Engineer: The target is the molybdopterin synthase sulfur carrier subunit: MTTDNTIVVKFFARLREELDTATLEIEAEPGLTAGRLLQDLAAKGGNWAQLDGAQPVMIAVNQVMTKPEKELQAGDEVAFFPPVTGG

The starting binder is a nanobody, numbered sequentially along its chain: EVQLVESGGGVVQPGGSLRLSCAASGFTISGYNMYWYRQAAGIERELIASIYYGGRTEYVDSVKGRFTISRDNSENTMYLQMNSLRAEDTGLYYCAARVALRPAGRPPPEYWGQGTLVTVSS

This is the structural model for those sequences.
Amino acid sequence: MTTDNTIVVKFFARLREELDTATLEIEAEPGLTAGRLLQDLAAKGGNWAQLDGAQPVMIAVNQVMTKPEKELQAGDEVAFFPPVTGG
Amino acid sequence: EVQLVESGGGVVQPGGSLRLSCAASGFTISGYNMYWYRQAAGIERELIASIYYGGRTEYVDSVKGRFTISRDNSENTMYLQMNSLRAEDTGLYYCAARVALRPAGRPPPEYWGQGTLVTVSS
Repeated sequence: MTTDNTIVVKFFARLREELDTATLEIEAEPGLTAGRLLQDLAAKGGNWAQLDGAQPVMIAVNQVMTKPEKELQAGDEVAFFPPVTGG
Repeated sequence: EVQLVESGGGVVQPGGSLRLSCAASGFTISGYNMYWYRQAAGIERELIASIYYGGRTEYVDSVKGRFTISRDNSENTMYLQMNSLRAEDTGLYYCAARVALRPAGRPPPEYWGQGTLVTVSS
């Protein structure tokens, strides 16, 4: 087993609270994008479905604001959070 | 109780084909990434094929174009179709499963089968 093929996924603010989840890990796969990962998580249902709802979800990869088309790599840290409301 | 049970191994001539099965019980494979490994005598296990929970597949170069990994979630079973077999493909073939999404900070839950022997010889 290797942890070097891992993407760390973090949730902040309202998302962290409503999903009752701060951090998850997922094994990297070829071609996985931040947007596809978000859709995969939304498919869990329940409160997770808000990740594919009308309200936007902000994405950062390795602390850089990122578009959903960004391809993820092993070792990346992906953060999901609601839009910033002035700090 | 969680189990993975491989089957379908056997003796085959070079150029032949075999289809391996990995039947799961005690958990539902749909939330897991699934893998085939092989182990030749005296060598550590080698990952040879992966199928991710979303359906994407990945192969090592030595088997690309000859082996096909697949899964049937309704039968709770993963497969490996092996074509154009070579003597170098001889070994024990293991299936493994790792949960696709997990809490951070712990190794992912991981399950292994006991292996099925494939022998490619003239």

Analyst: All structures and binding outcomes here are computed predictions, not measurements.

Engineer: Does the binder mutant Y35V+Y52I bind better or worse than the starting design, our first reference?

Analyst: Worse; predicted binding drops. In the reference, binder Y35 in CDR1 hydrogen-bonds to target E27, and Y52 in CDR2 rests against target E29 and P30. The mutant cannot be placed reliably on the target. Shorter aliphatic side chains may be unable to replace those contacts, but neither swap can be blamed alone.

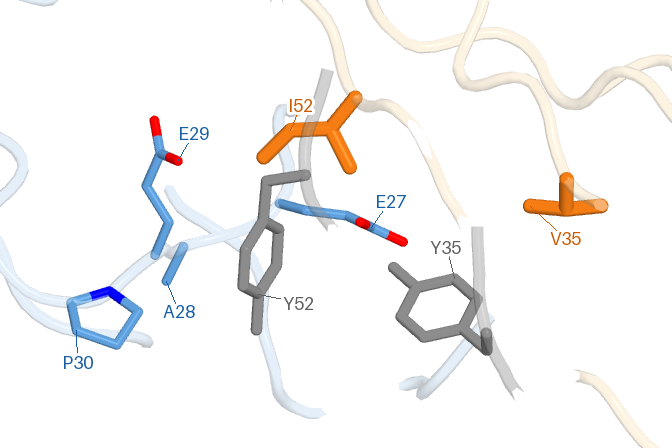
Y35V+Y52I near target E27, E29 and P30, with old side chains in gray, new ones in orange and target residues in blue. Throughout, dashed lines are the polar contacts of just the one model drawn; only those that persist from model to model count as bonds in the text.

Engineer: Does E110V bind more tightly or more loosely than the reference?

Analyst: Neither; it is predicted to bind about as well, so the reference stays. Binder E110 in CDR3 has no lasting contact, whereas valine touches target M1. Chain ends are often mobile, which may make that contact worth little.

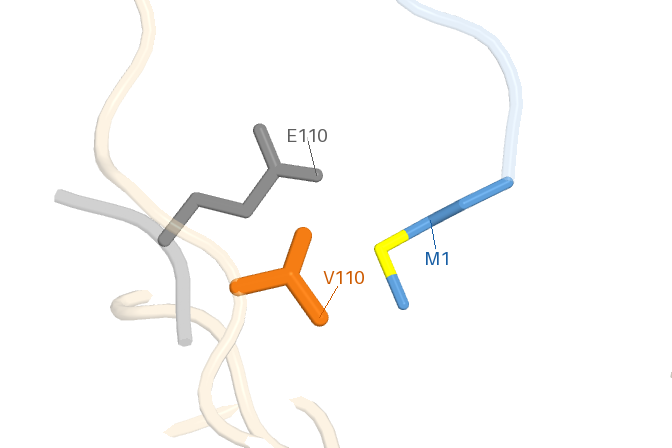
E110V beside target M1.

Engineer: Would L101F be preferred for engaging the target?

Analyst: Yes, it is predicted to bind better and becomes the reference. Both leucine and phenylalanine at this CDR3 position lie against target I26, on a strand, and L41, on a helix. The partners are unchanged, so the larger ring probably fills the hydrophobic space between them more completely.

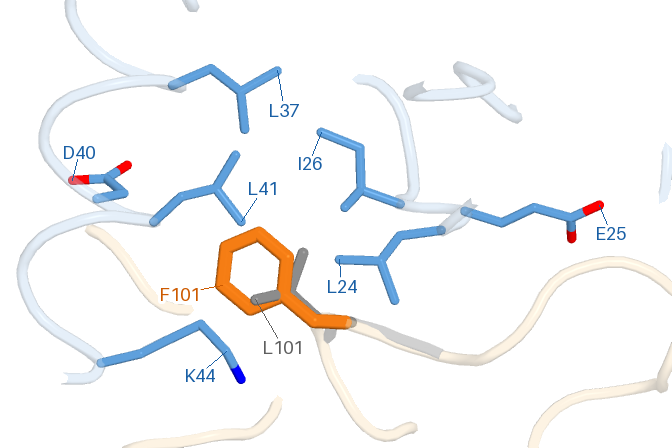
L101F among target L24, I26, L37, D40, L41 and K44.

Engineer: With A100L, would the binder hold on more firmly?

Analyst: No, far less firmly in the prediction. Binder A100 in CDR3 only grazes target E25, I26 and E27, and with leucine no dependable binding arrangement emerges. There may be little room for a larger side chain so close to the target strand.

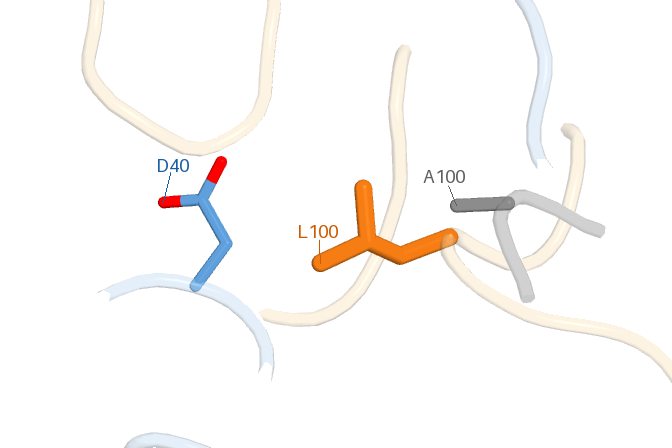
A100L with target D40.

Engineer: Is E58D+F101Y an upgrade or a downgrade?

Analyst: A predicted downgrade. Binder residue 58 in CDR2 still touches target P30, and residue 101 still meets target I26 and L41, so the contacts do not explain it. Tyrosine's hydroxyl could be costly in a hydrophobic spot, or the shorter aspartate could cover the proline less well; the two effects are not separated.

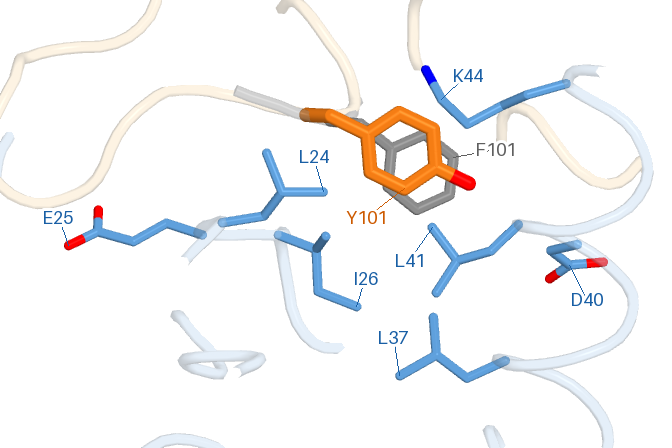
F101Y among target L24, I26, L37, D40, L41 and K44.

Engineer: I'm deciding whether to order A100I. Does it bind better or worse?

Analyst: Worse; modelled binding drops. Where alanine only brushed the strand, isoleucine makes a backbone-to-backbone hydrogen bond with target E27. Binder N33 also gains a bond to that residue's backbone, binder L47 touches target M1, and the backbone of binder G54 bonds to target E29. More contacts need not mean a better fit: as with leucine, accommodating the bulk may cost more than it returns.

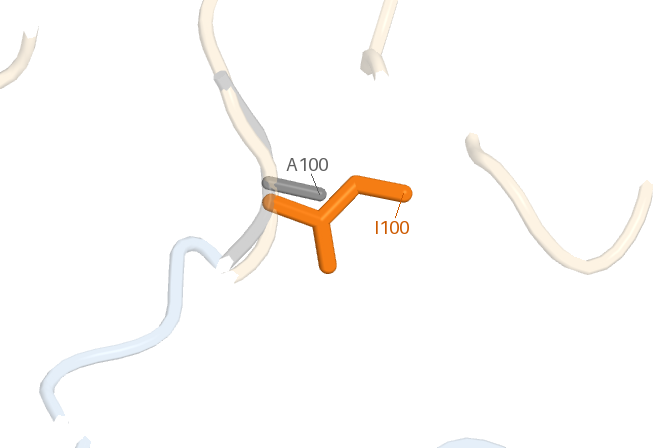
A100I, with no target residue close enough to be drawn.

Engineer: Does P108L+P109I bind more tightly or more loosely?

Analyst: More tightly, by prediction, and both swaps join L101F in the reference. Neither CDR3 position holds a steady contact before or after. Elsewhere, binder F101 and P103 gain contact with target L24, while binder A104 trades contact with target E25 for a backbone hydrogen bond with T23. Replacing two rigid prolines may let the loop settle better along the strand.

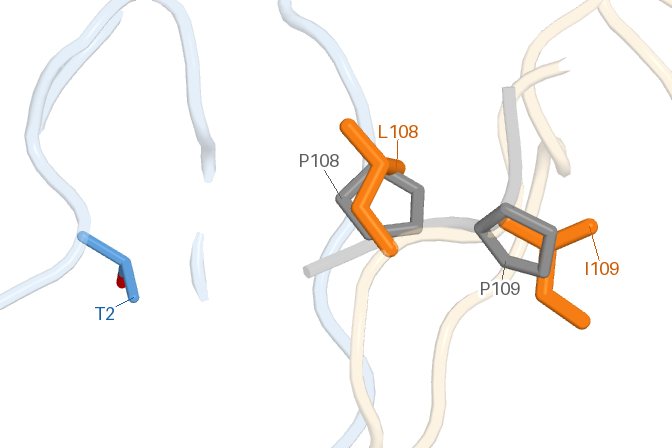
P108L+P109I with target T2.

Engineer: Would Y52V be preferred over this reference?

Analyst: No, the reference is expected to bind better. Binder Y52 spans target E27, E29 and P30, whereas valine scarcely reaches E29. The binder shifts: its Y53 loses a hydrogen bond to target D40 and meets A43 and K44, and its R56 packs against target R36 instead of E29. The broad ring seems to help position CDR2.

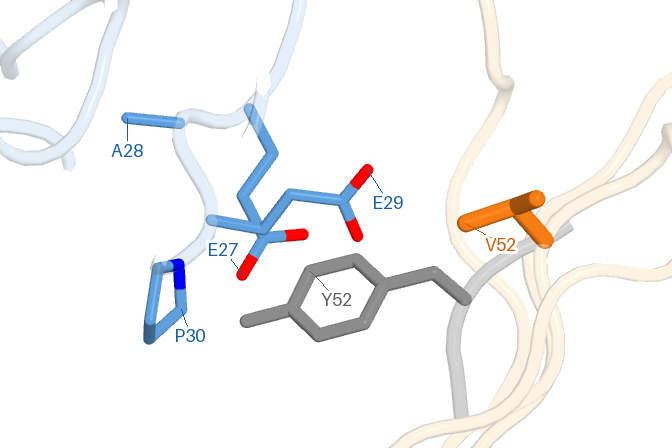
Y52V beside target E27, A28, E29 and P30.

Engineer: Would Y53H give a firmer hold?

Analyst: No, the modelled hold is about as firm as before, and tyrosine stays. Histidine at this CDR2 position keeps the packing against target D40 but loses the hydrogen bond, while binder F101 gains contact with target D40 and K44. Either that bond matters little or the new packing offsets its loss.

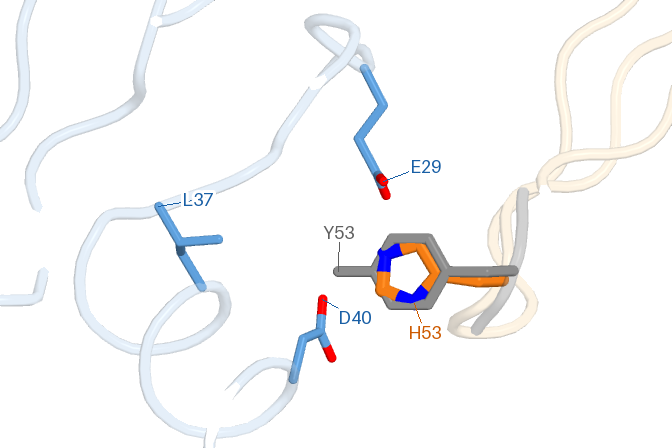
Y53H near target E29, L37 and D40.

Engineer: For binding, is R102N an upgrade or a downgrade?

Analyst: A large predicted downgrade. Binder R102 in CDR3 holds target E25 through both a backbone hydrogen bond and a salt bridge. The mutant has no trustworthy pose, so the cause is unclear and cannot simply be assigned to the lost charge. Asparagine might favor a loop shape that disrupts the backbone pairing.

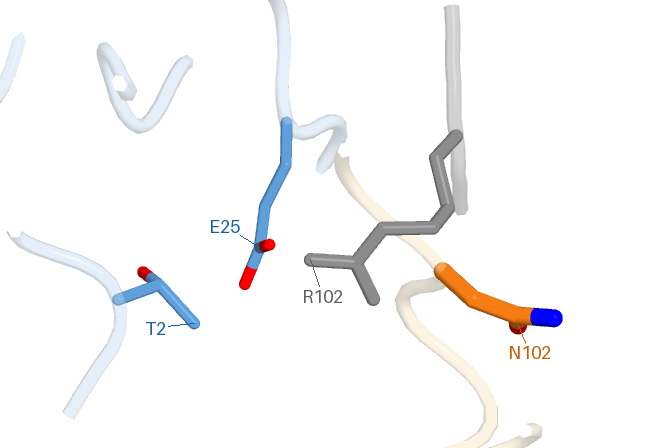
R102N laid onto the earlier design's pose, with target T2 and E25.

Engineer: Does Y35L+A104S bind better or worse?

Analyst: Far worse; computed binding drops sharply. Binder residue 35 loses its hydrogen bond and packing with target E27. Residue 104 loses its backbone bond with target T23 and only skims T23 and E25. Added packing by binder R98 and F101 does not compensate. Both sites lose contacts, so this mutant alone cannot separate the swaps.

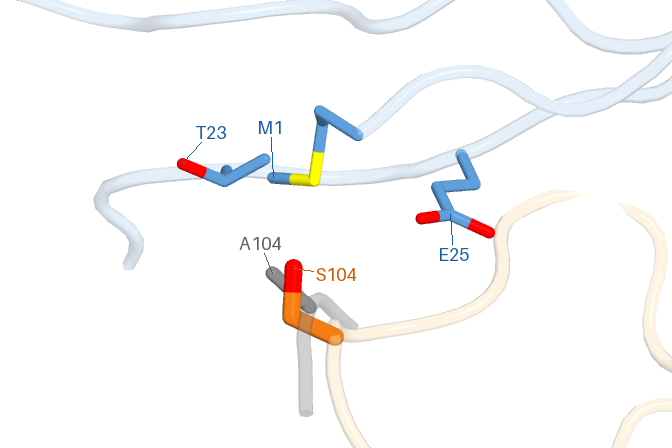
A104S near target M1, T23 and E25.

Engineer: Does E58Y bind more tightly or more loosely?

Analyst: Far more tightly in the prediction, making it the new reference. Binder residue 58 still sits on target P30, but aromatic faces pack well against proline rings, and removing a negative charge may help near target E29. The backbone of binder G54 now bonds to target R36, which binder R56 also touches. Binder Y53 moves its hydrogen bond from target D40 to the backbone of K44.

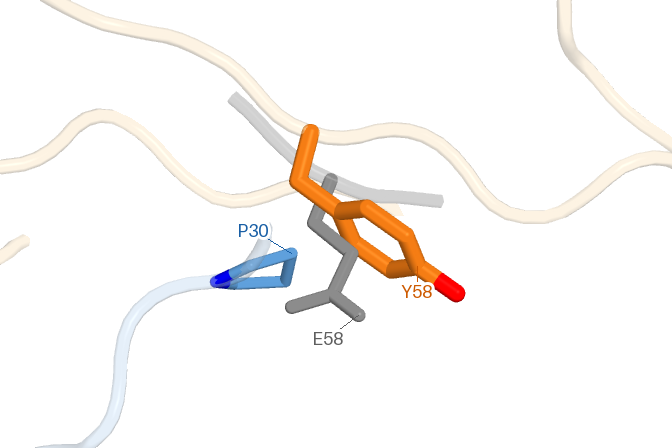
E58Y beside target P30.

Engineer: Would G54Y+F101M be preferred for engaging the target?

Analyst: No, the reference is predicted to bind far better. Binder residue 54 in CDR2 exchanges its backbone bond to target R36 for packing against D40. Methionine at 101 keeps target I26, L41 and K44 but loses L24 and D40. The pose moves, and binder Y35 lets go of target E27. Crowding at 54, loss of the ring at 101, or both could be responsible.

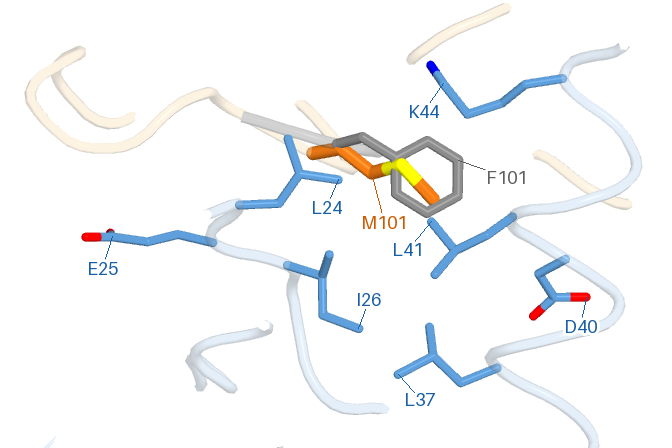
F101M among target L24, I26, L37, D40, L41 and K44.

Engineer: With T28S, would the binder hold on more firmly?

Analyst: No, about as firmly as before in the model, so the swap is not kept. Neither threonine nor serine at this CDR1 position makes a steady target contact, and losing a methyl group there probably changes little.

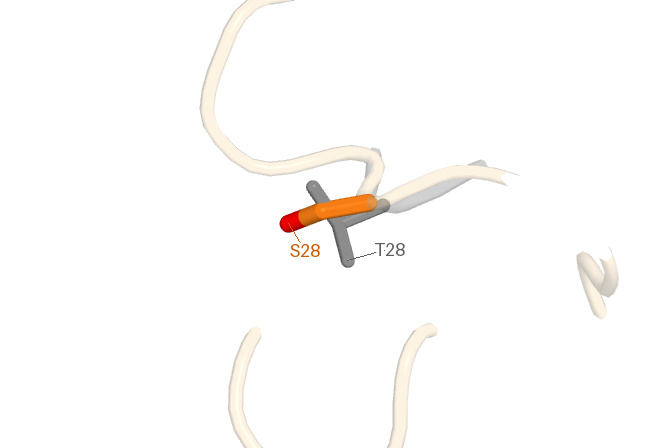
T28S, with no target residue near enough to show.

Engineer: Is N33K an upgrade or a downgrade?

Analyst: A large downgrade in predicted binding. Binder N33 in CDR1 lightly touches target E27, while lysine forms a salt bridge with E29. The binder shifts, its Y35 losing packing with target E27, its Y52 leaving target P30 and meeting D40, and its Y53 losing the bond to target K44. The new charge pair appears to come at the expense of the surrounding fit.

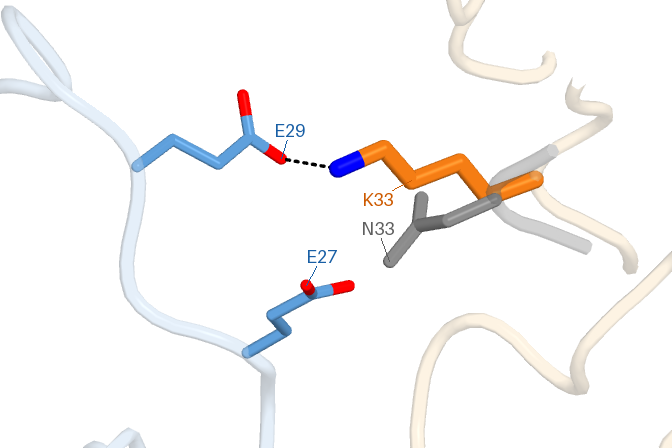
N33K near target E27 and E29.

Engineer: Does A104S on its own bind better or worse?

Analyst: Neither; predicted binding is about the same, and alanine stays. Serine preserves both the backbone bond and the packing with target T23. That points toward Y35L as the main problem in Y35L+A104S, although the reference has since gained E58Y.

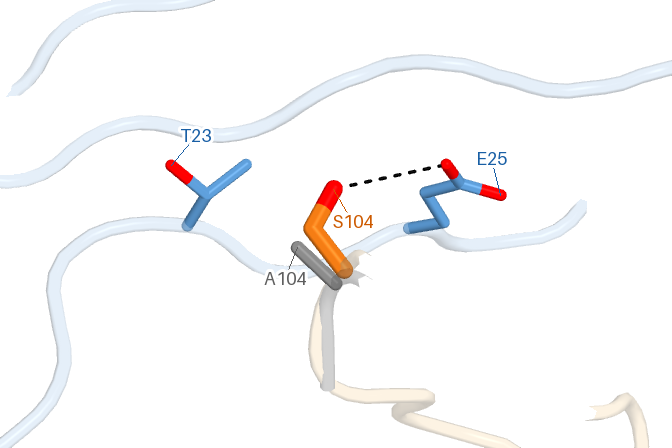
A104S beside target T23 and E25.

Engineer: Does Y52H+R56Q bind more tightly or more loosely?

Analyst: Far more loosely, by prediction. In the reference, binder Y52 bonds to target E27 and covers E27, E29 and P30, while R56 in CDR2 forms a salt bridge with target E29 despite lying near the positive R36. In the shifted mutant, histidine bonds to target E29 and D40, glutamine bonds to target D40 and the R36 backbone, and binder Y35 moves from target E27 to E29. These polar bonds apparently cannot replace the original arrangement, though each swap's share is unknown.

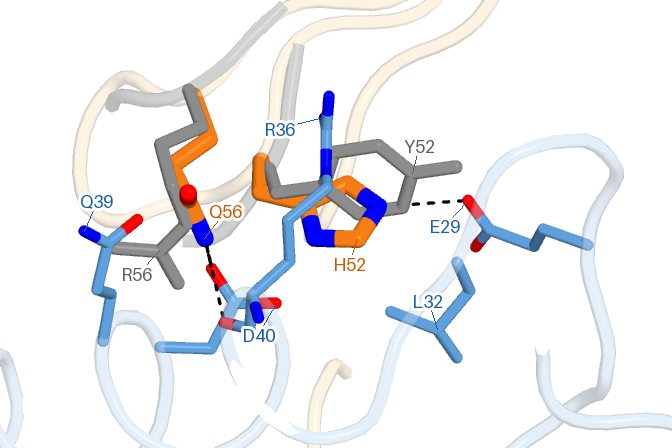
Y52H+R56Q, with the old binder laid onto the new pose, near target E29, R36, Q39 and D40.

Engineer: Would R102G be preferred over the reference?

Analyst: No; neither is predicted to bind better, so arginine stays. Glycine loses the salt bridge and packing with target E25 but keeps the backbone bond. The loop's contacts rearrange: binder G105 bonds to target E25 and binder L108 reaches target I26 and E27, while binder P103 leaves target L24 and binder A104 loses its bond to target T23. The salt bridge thus looks replaceable, and glycine may allow an adjustment that asparagine does not.

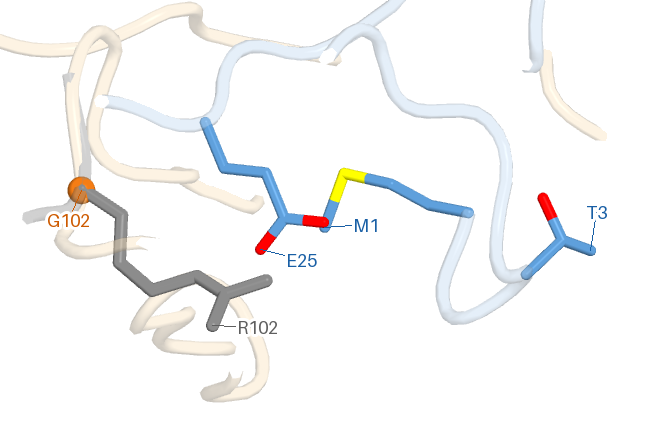
R102G near target M1, T3 and E25.

Engineer: Which design comes out best overall?

Analyst: The one carrying E58Y+L101F+P108L+P109I, which has a confidently modelled interface and is predicted to bind far better than the start: EVQLVESGGGVVQPGGSLRLSCAASGFTISGYNMYWYRQAAGIERELIASIYYGGRTYYVDSVKGRFTISRDNSENTMYLQMNSLRAEDTGLYYCAARVAFRPAGRPLIEYWGQGTLVTVSS

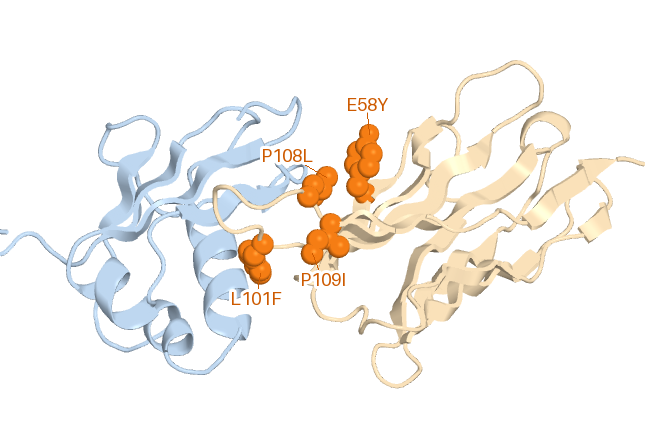
The whole final complex, with the target in pale blue, the binder in pale orange and the side chains changed from the start as orange spheres.

Engineer: What does this target want from a binder?

Analyst: The predictions favor aromatic packing beside a backbone-paired CDR3. Phenylalanine at binder 101 fits between target L24 and I26 on the strand and D40, L41 and K44 on the helix. Tyrosines at binder 52 and 58 cover target P30. Binder Y35, Y52 and R98 give target E27 its polar partners, and binder R56 pairs with target E29.

Binder 102 and 104 bond through their backbones to target E25 and T23, accepting arginine or glycine at 102 and alanine or serine at 104. Leucine and isoleucine together at binder 108 and 109 are favored over prolines, and 53 takes tyrosine or histidine.

On the binder, the predictions argue against bulk at 100, lysine at 33, valine at 52 and asparagine at 102. Keeping Y35, G54 and R56 also looks prudent, though that evidence comes only from paired swaps. New contacts that displace the binder from its pose consistently accompany weaker predicted binding.